The target is a DUF503 domain-containing protein from an unclassified bacterium, with the sequence: MDDVRIYTGTLIADLLYSSARSLKERRGPLRAISQRLRNNDFAVAQVGPADRVQRVFLAVTAVSGREGLLQKRLDEAERIIFAGEFEVADLRRVITSETFHSY

The binder is a nanobody (VHH), which starts as: EVQLVESGGGLVQAGGSLRLSCAASGSTVSGNHMGWYRQAPGKQRVVVASISPFDITYYSNSVKGRFTISRDNAKNTVYLQMNSLKPEDTAVYYCWLNVGSSNHYWGQGTQVTVSS

Here is the predicted structure of the unmutated complex.
Amino acid sequence: MDDVRIYTGTLIADLLYSSARSLKERRGPLRAISQRLRNNDFAVAQVGPADRVQRVFLAVTAVSGREGLLQKRLDEAERIIFAGEFEVADLRRVITSETFHSY
Amino acid sequence: EVQLVESGGGLVQAGGSLRLSCAASGSTVSGNHMGWYRQAPGKQRVVVASISPFDITYYSNSVKGRFTISRDNAKNTVYLQMNSLKPEDTAVYYCWLNVGSSNHYWGQGTQVTVSS
């Protein structure tokens, strides 16, 4: 039986939108960055507190059979985040690996 | 145990330059996601620069064109070259290092003060 190696990586971005005065004002920028990430085949979720007008936490996840390729995918996610309208307060990569055992 | 030690901060007049250094021990800087963030008193922390495992760099809009992140794998050190400094750049600067699956490290910080 062959083992299958899986790498899952999440870029967690703590984002600021200091000019927003309401949740409505950040909705367009948040939708835009999320859609760009999804169009590049990332899984995207807003996580943590949803009621902060000027702060949002975004989780962006990819999967690969090779860690080097996963890291390059996270590089692309980071590029998209830095190109957006949000200022980045914190940025973290969380990478996990698993071996799927065939029985 | 991973340790990061920042140095190179200080007092400088507006328009001046400083080069910050982040010496790592207990892990390599090569092939790891690293960066710099800063925090001024009463302000939210912000990431000013990052460098990917493949040496791809990113900058906040407030420092693009003025700051450059780089690393020297032989010295196990990451740098932040800060040019055209402004009073708004006054902050404590911290480097950070991401090692392995979820290990994040950062140093004690180095103060940068830009006078007008």

Residues are numbered sequentially along each chain, not by an antibody scheme. The site combines a helical face of the target, carrying Q71, K72, D75, E78, R79 and F82, with a strand running from E87 to I95. In the starting design, the binder's CDR2 lies along the helix, its framework and CDR3 follow the strand, and its CDR1 residue H33 reaches both. Every complex described here is a model, and every outcome is a prediction from such models, not a measurement. Each variant is compared with the parent, the best design up to that point, and all edits are to the binder.

S52D gives a far poorer predicted binder. In the parent, S52 of CDR2 hydrogen bonds to the target's D75, whereas the variant cannot be placed on the target with confidence. A serine hydroxyl can donate a hydrogen bond to a carboxylate. Aspartate normally cannot, and it brings a like charge, so repulsion is the likely cause.

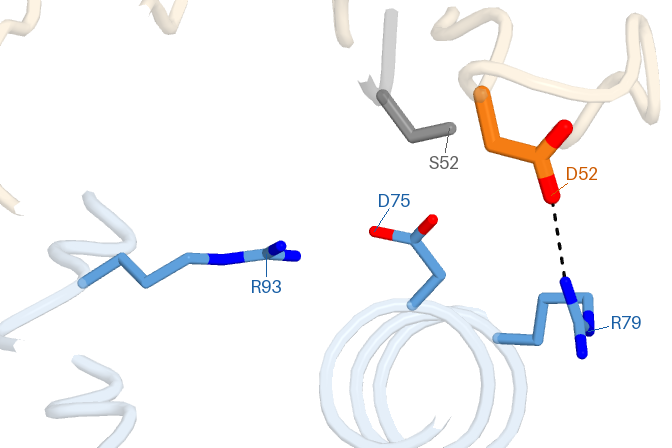
S52D is shown with the old side chain in gray, the new one in orange, and the target's D75, R79 and R93 in blue. Each close-up shows one of several predicted models, with close polar atoms joined by dashes; the description keeps to bonds found in a majority of the models.

H33Q/P53L/F54Y is predicted to bind much more weakly. The parent's H33 hydrogen bonds to the target's E78 and rests against L91 and R93, while the binder's P53 and F54 cover the helix around the target's G68, Q71 and K72. The variant has no reliable binding geometry. Losing the histidine ring, loosening the loop at the proline or adding a hydroxyl could each contribute.

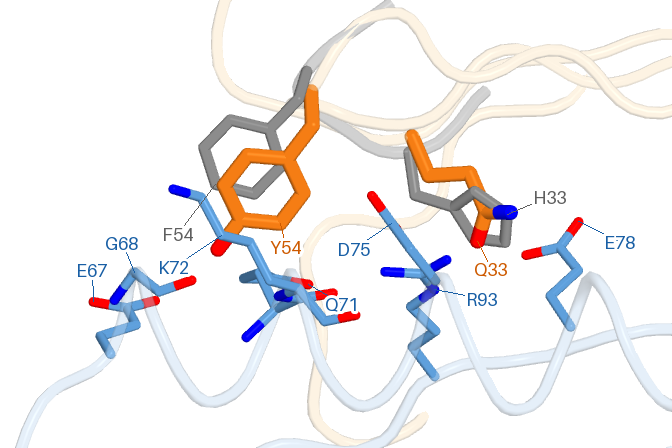
F54Y and H33Q are laid onto the parent's pose, near the target's G68, Q71, K72, E78 and R93.

S52Y/I56R/S101F is expected to hurt severely. It replaces the serine that bonds to the target's D75, an isoleucine that grazes that same residue, and a CDR3 serine whose backbone pairs with the target's I95. No dependable complex emerges. All the new side chains are large, so crowding is plausible, but no single edit can be blamed.

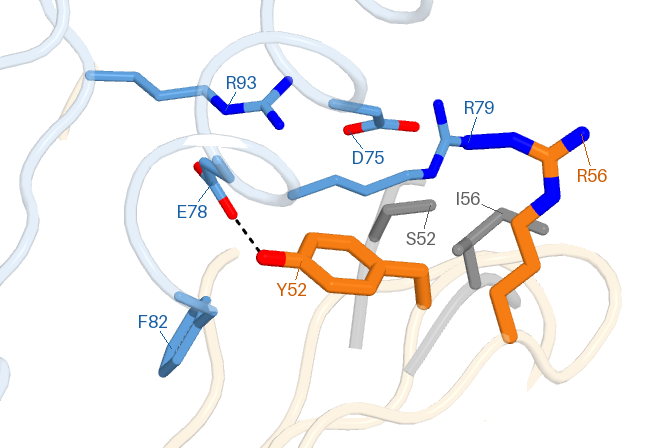
S52Y and I56R are shown with the target's D75, E78, R79, F82 and R93.

F54L/I56V is a better predicted binder and becomes the parent. The binder's L54 keeps contact with the target's Q71 and K72 but gives up G68. The binder's V56 settles against the target's D75, which isoleucine only brushed, and the binder's Y58 now lies against D75 too. An unfavorable approach between the binder's R45 and the target's R92 also disappears. The smaller side chains may let CDR2 sit closer to the helix, though this variant does not separate the edits.

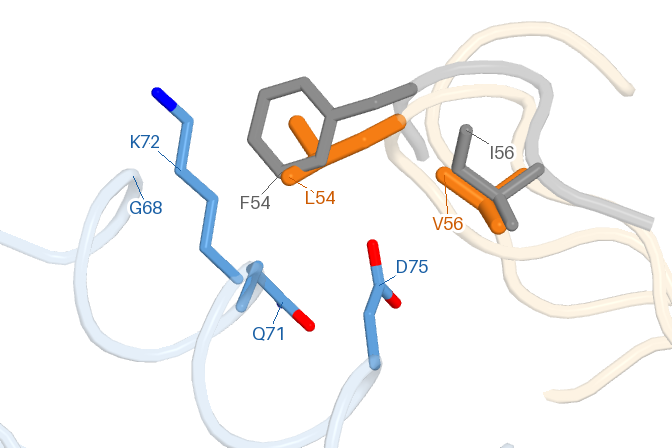
F54L and I56V are shown with the target's G68, Q71, K72 and D75.

Y58M is predicted to bind more tightly, and it is carried forward. Methionine lies against the same target residues as tyrosine did, D75, E78, R79 and F82, but lacks its hydrogen bond to the D75 backbone. That bond is evidently dispensable. The target's phenyl ring and the aliphatic parts of its charged side chains may offer a surface better suited to a wholly nonpolar partner.

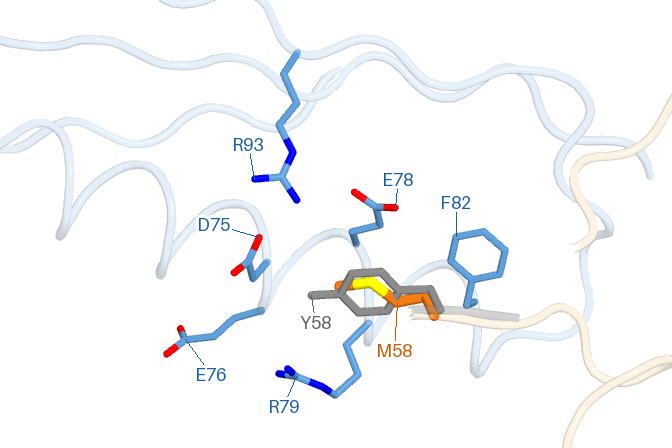
Y58M is shown with the target's D75, E78, R79 and F82.

Y59I leaves predicted binding essentially unchanged, and the parent stays. Tyrosine and isoleucine alike only skim the target's F82, so this side chain seems to contribute little to the interface.

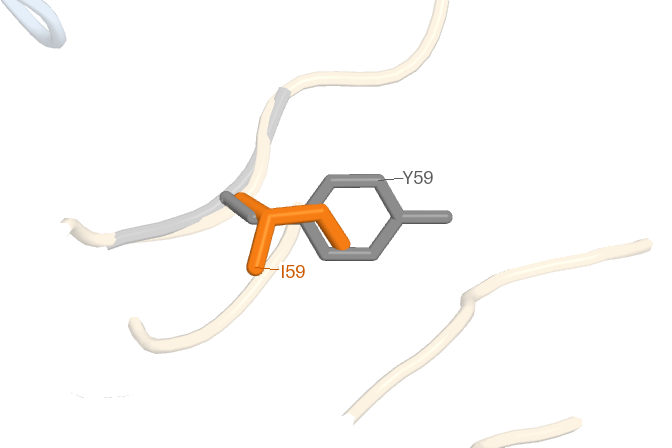
Y59I is shown alone, with no target residue close enough to be drawn.

V56G/N98K is expected to hurt. In this parent, N98 of CDR3 only grazes the target strand, and lysine gains a hydrogen bond to the backbone of the target's R93. The binder's L54 also reaches the target's G68. Glycine, however, gives up valine's close contact with the target's D75. That loss, or a positive charge placed near the target's R92 and R93, may outweigh the gains.

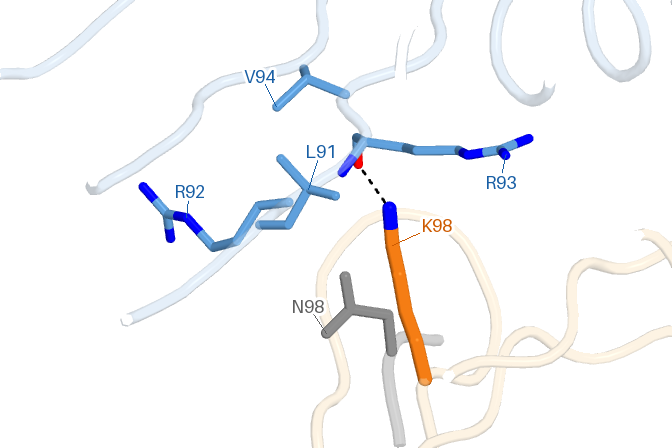
N98K is shown with the target's L91, R92, R93 and V94.

S50K/S101G is a far poorer predicted binder. The binder's K50 forms a salt bridge with the target's E78, in place of serine's hydrogen bond, and touches F82. The binder's N61 also gains a bond to the backbone of the target's G84. Yet the binder's H33 loses its bond to E78, and its P53 and L54 leave the target's Q71. The long lysine may displace its neighbors despite its complementary charge, although G101, which loses serine's faint contacts with the target's V94 and I95, could share responsibility.

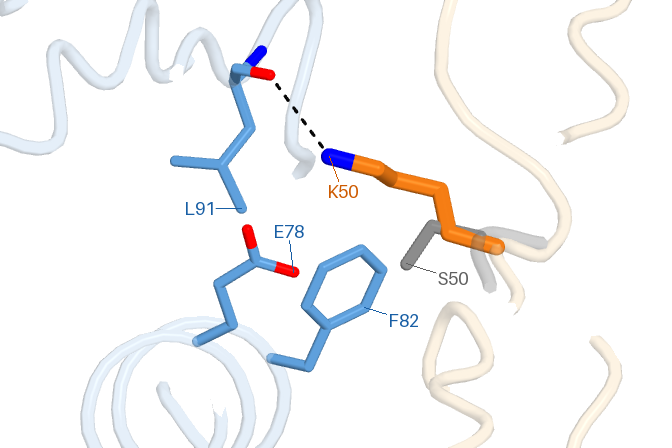
S50K is shown with the target's E78, F82 and L91.

V56I makes no appreciable difference to predicted binding, so valine is kept. Both branched side chains now sit against the target's D75. Since restoring isoleucine costs little in this background, the earlier gain from F54L/I56V probably owed more to the leucine.

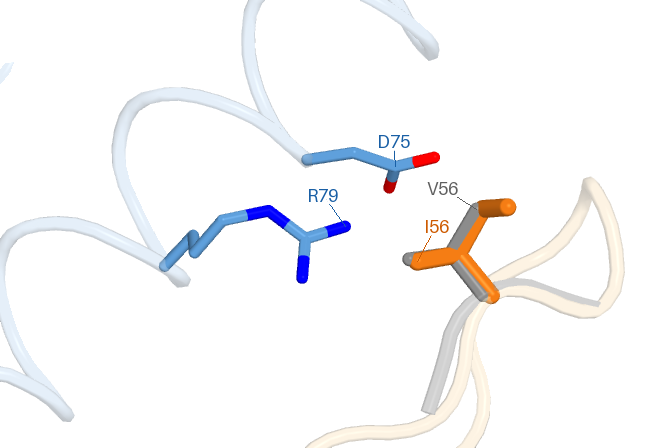
V56I is shown with the target's D75 and R79.

P53Q is predicted to bind about as well as the parent, which is retained. Glutamine preserves the contact with the target's Q71 and adds a hydrogen bond to R93. The bond brings no evident benefit, perhaps because ordering a flexible side chain and giving up proline's rigidity offset it.

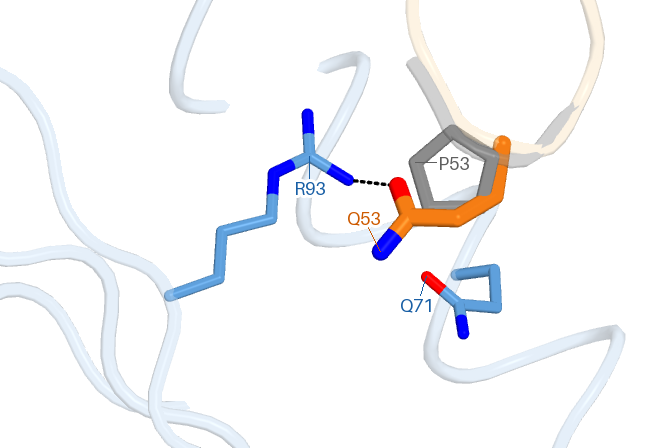
P53Q is shown with the target's Q71 and R93.

S52D/V56I/M58R is predicted to bind far more weakly. The parent touches the target's D75 through all these positions, and the variant finds no trustworthy placement. S52D was already severely damaging alone and V56I was neutral, so the aspartate could account for the result. Little can be concluded about arginine at binder position 58.

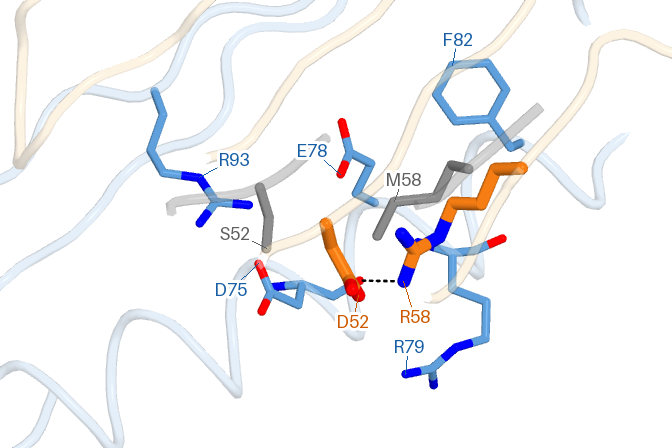
M58R and S52D are shown with the target's D75, E78, R79, F82 and R93.

S50D/N98G is expected to hurt badly. The parent's S50 hydrogen bonds to the target's E78, while its N98 lies only loosely along the strand, and the variant yields no credible complex. As at binder position 52, a hydroxyl facing an acid is exchanged for another acid. Repulsion is a reasonable inference, though the glycine's effect is not isolated.

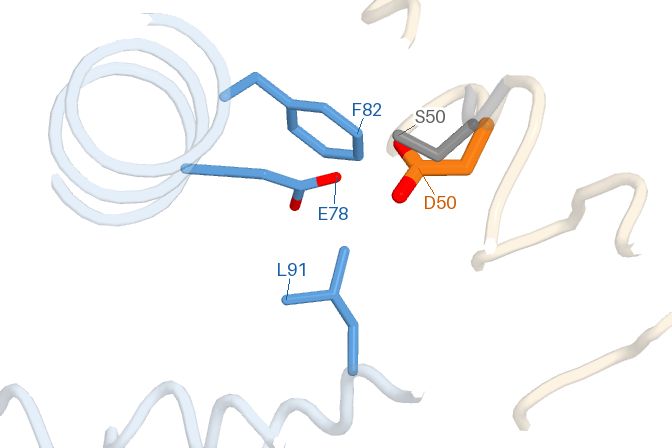
S50D is laid onto the parent's pose, with the target's E78, F82 and L91.

P53G/N98Y is a poorer predicted binder. Tyrosine lies against the target's R93 and I95 and hydrogen bonds to their backbones, a fuller engagement than asparagine makes. Glycine, meanwhile, loses proline's contact with the target's Q71 and may leave CDR2 too flexible. As with N98K, new bonds to the strand accompany a loss on the helix, so the tyrosine's own effect remains unknown.

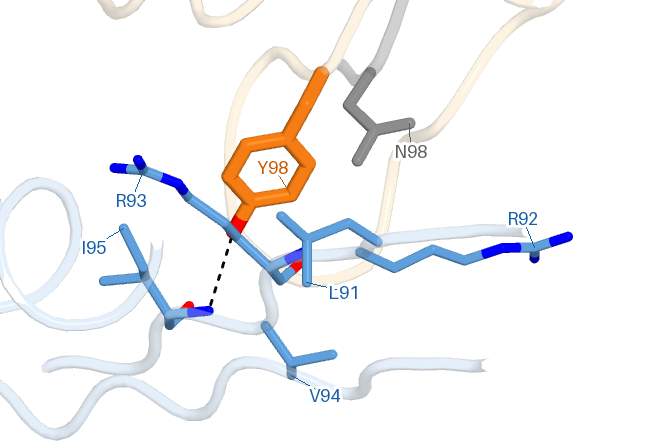
N98Y is shown with the target's strand from L91 to I95.

N32Q/H33W/M58I is predicted to bind more tightly and becomes the parent. The binder's W33 keeps histidine's hydrogen bond to the target's E78 and its contact with R93, and also spreads over L11, L91, R92 and E78 itself. An indole offers an NH donor on a broad nonpolar ring, which suits this junction of helix and strand. The binder's I58 holds the target's E78, R79 and F82 but releases D75, and the binder's S60 now meets F82. Binder position 32 makes no lasting contact before or after. The contacts point to tryptophan as the main contributor, but no variant tests it alone.

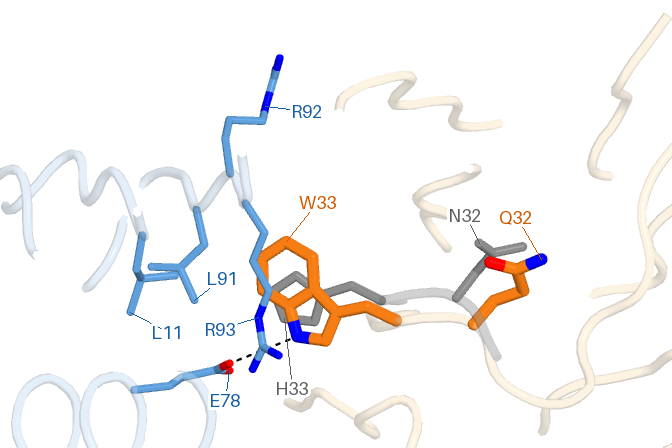
H33W and N32Q are shown with the target's L11, E78, L91, R92 and R93.

I58F is neutral for predicted binding, and isoleucine stays. Phenylalanine covers the target's E78, R79 and F82 and regains D75, while the binder's S60 loses touch with F82. This patch thus appears to accept an aromatic ring as readily as an aliphatic side chain.

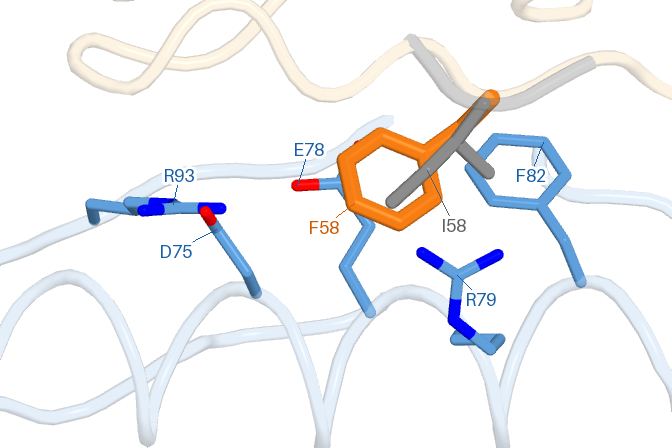
I58F is shown with the target's D75, E78, R79 and F82.

L54F/I58Y gives a much poorer predicted binder. These starting residues recover their old contacts, F54 with the target's G68 and Y58 with the backbone of the target's D75. In exchange, the binder's P53, V56 and S60 lose contact with the target's Q71, D75 and F82, respectively, which suggests that CDR2 sits less well on the helix. Since phenylalanine is tolerated at binder position 58, ring size there is an unlikely explanation by itself. The tyrosine hydroxyl, the bulk of F54, or both may be responsible.

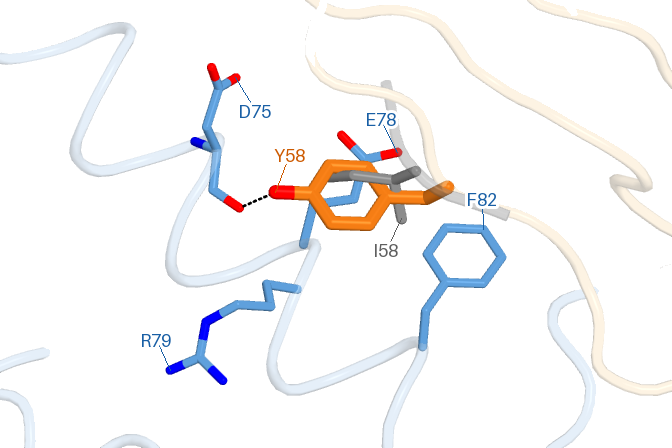
I58Y is shown with the target's D75, E78, R79 and F82.

The best design overall carries N32Q/H33W/F54L/I56V/Y58I. It is a far better predicted binder than the starting design, and its interface is modeled with confidence. Its sequence is: EVQLVESGGGLVQAGGSLRLSCAASGSTVSGQWMGWYRQAPGKQRVVVASISPLDVTIYSNSVKGRFTISRDNAKNTVYLQMNSLKPEDTAVYYCWLNVGSSNHYWGQGTQVTVSS

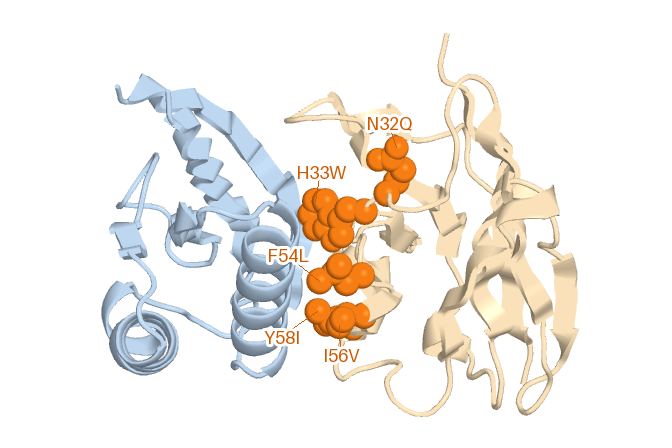
The final complex is shown with the target in pale blue, the binder in pale orange, and the side chains that differ from the start as orange spheres.

Against this target, the predictions favor small hydrogen-bond donors facing the acidic helix, with nonpolar side chains around them. Serines at binder positions 50 and 52 pair with the target's E78 and D75, and tryptophan at binder position 33 bonds to E78 while covering the neighboring strand. Elsewhere in CDR2, the predictions favor proline or glutamine at 53, leucine at 54, valine or isoleucine at 56, and methionine, isoleucine or phenylalanine at 58, beside the target's F82. Along the strand, the final model has backbone bonds from the binder's V47 and S101 to the target's V88 and I95, and a hydrogen bond from the binder's Y37 to the target's D90, though no variant tests these individually.

The predictions argue most clearly against aspartate at binder position 52 and prefer methionine to tyrosine at 58. On the weaker evidence of combined edits, they also disfavor an acid at 50, long or bulky residues at 50 and 52, phenylalanine at 54, and glycine at 53 or 56. Throughout, an added hydrogen bond or salt bridge does not improve predicted binding when CDR2 loses contact with the helix.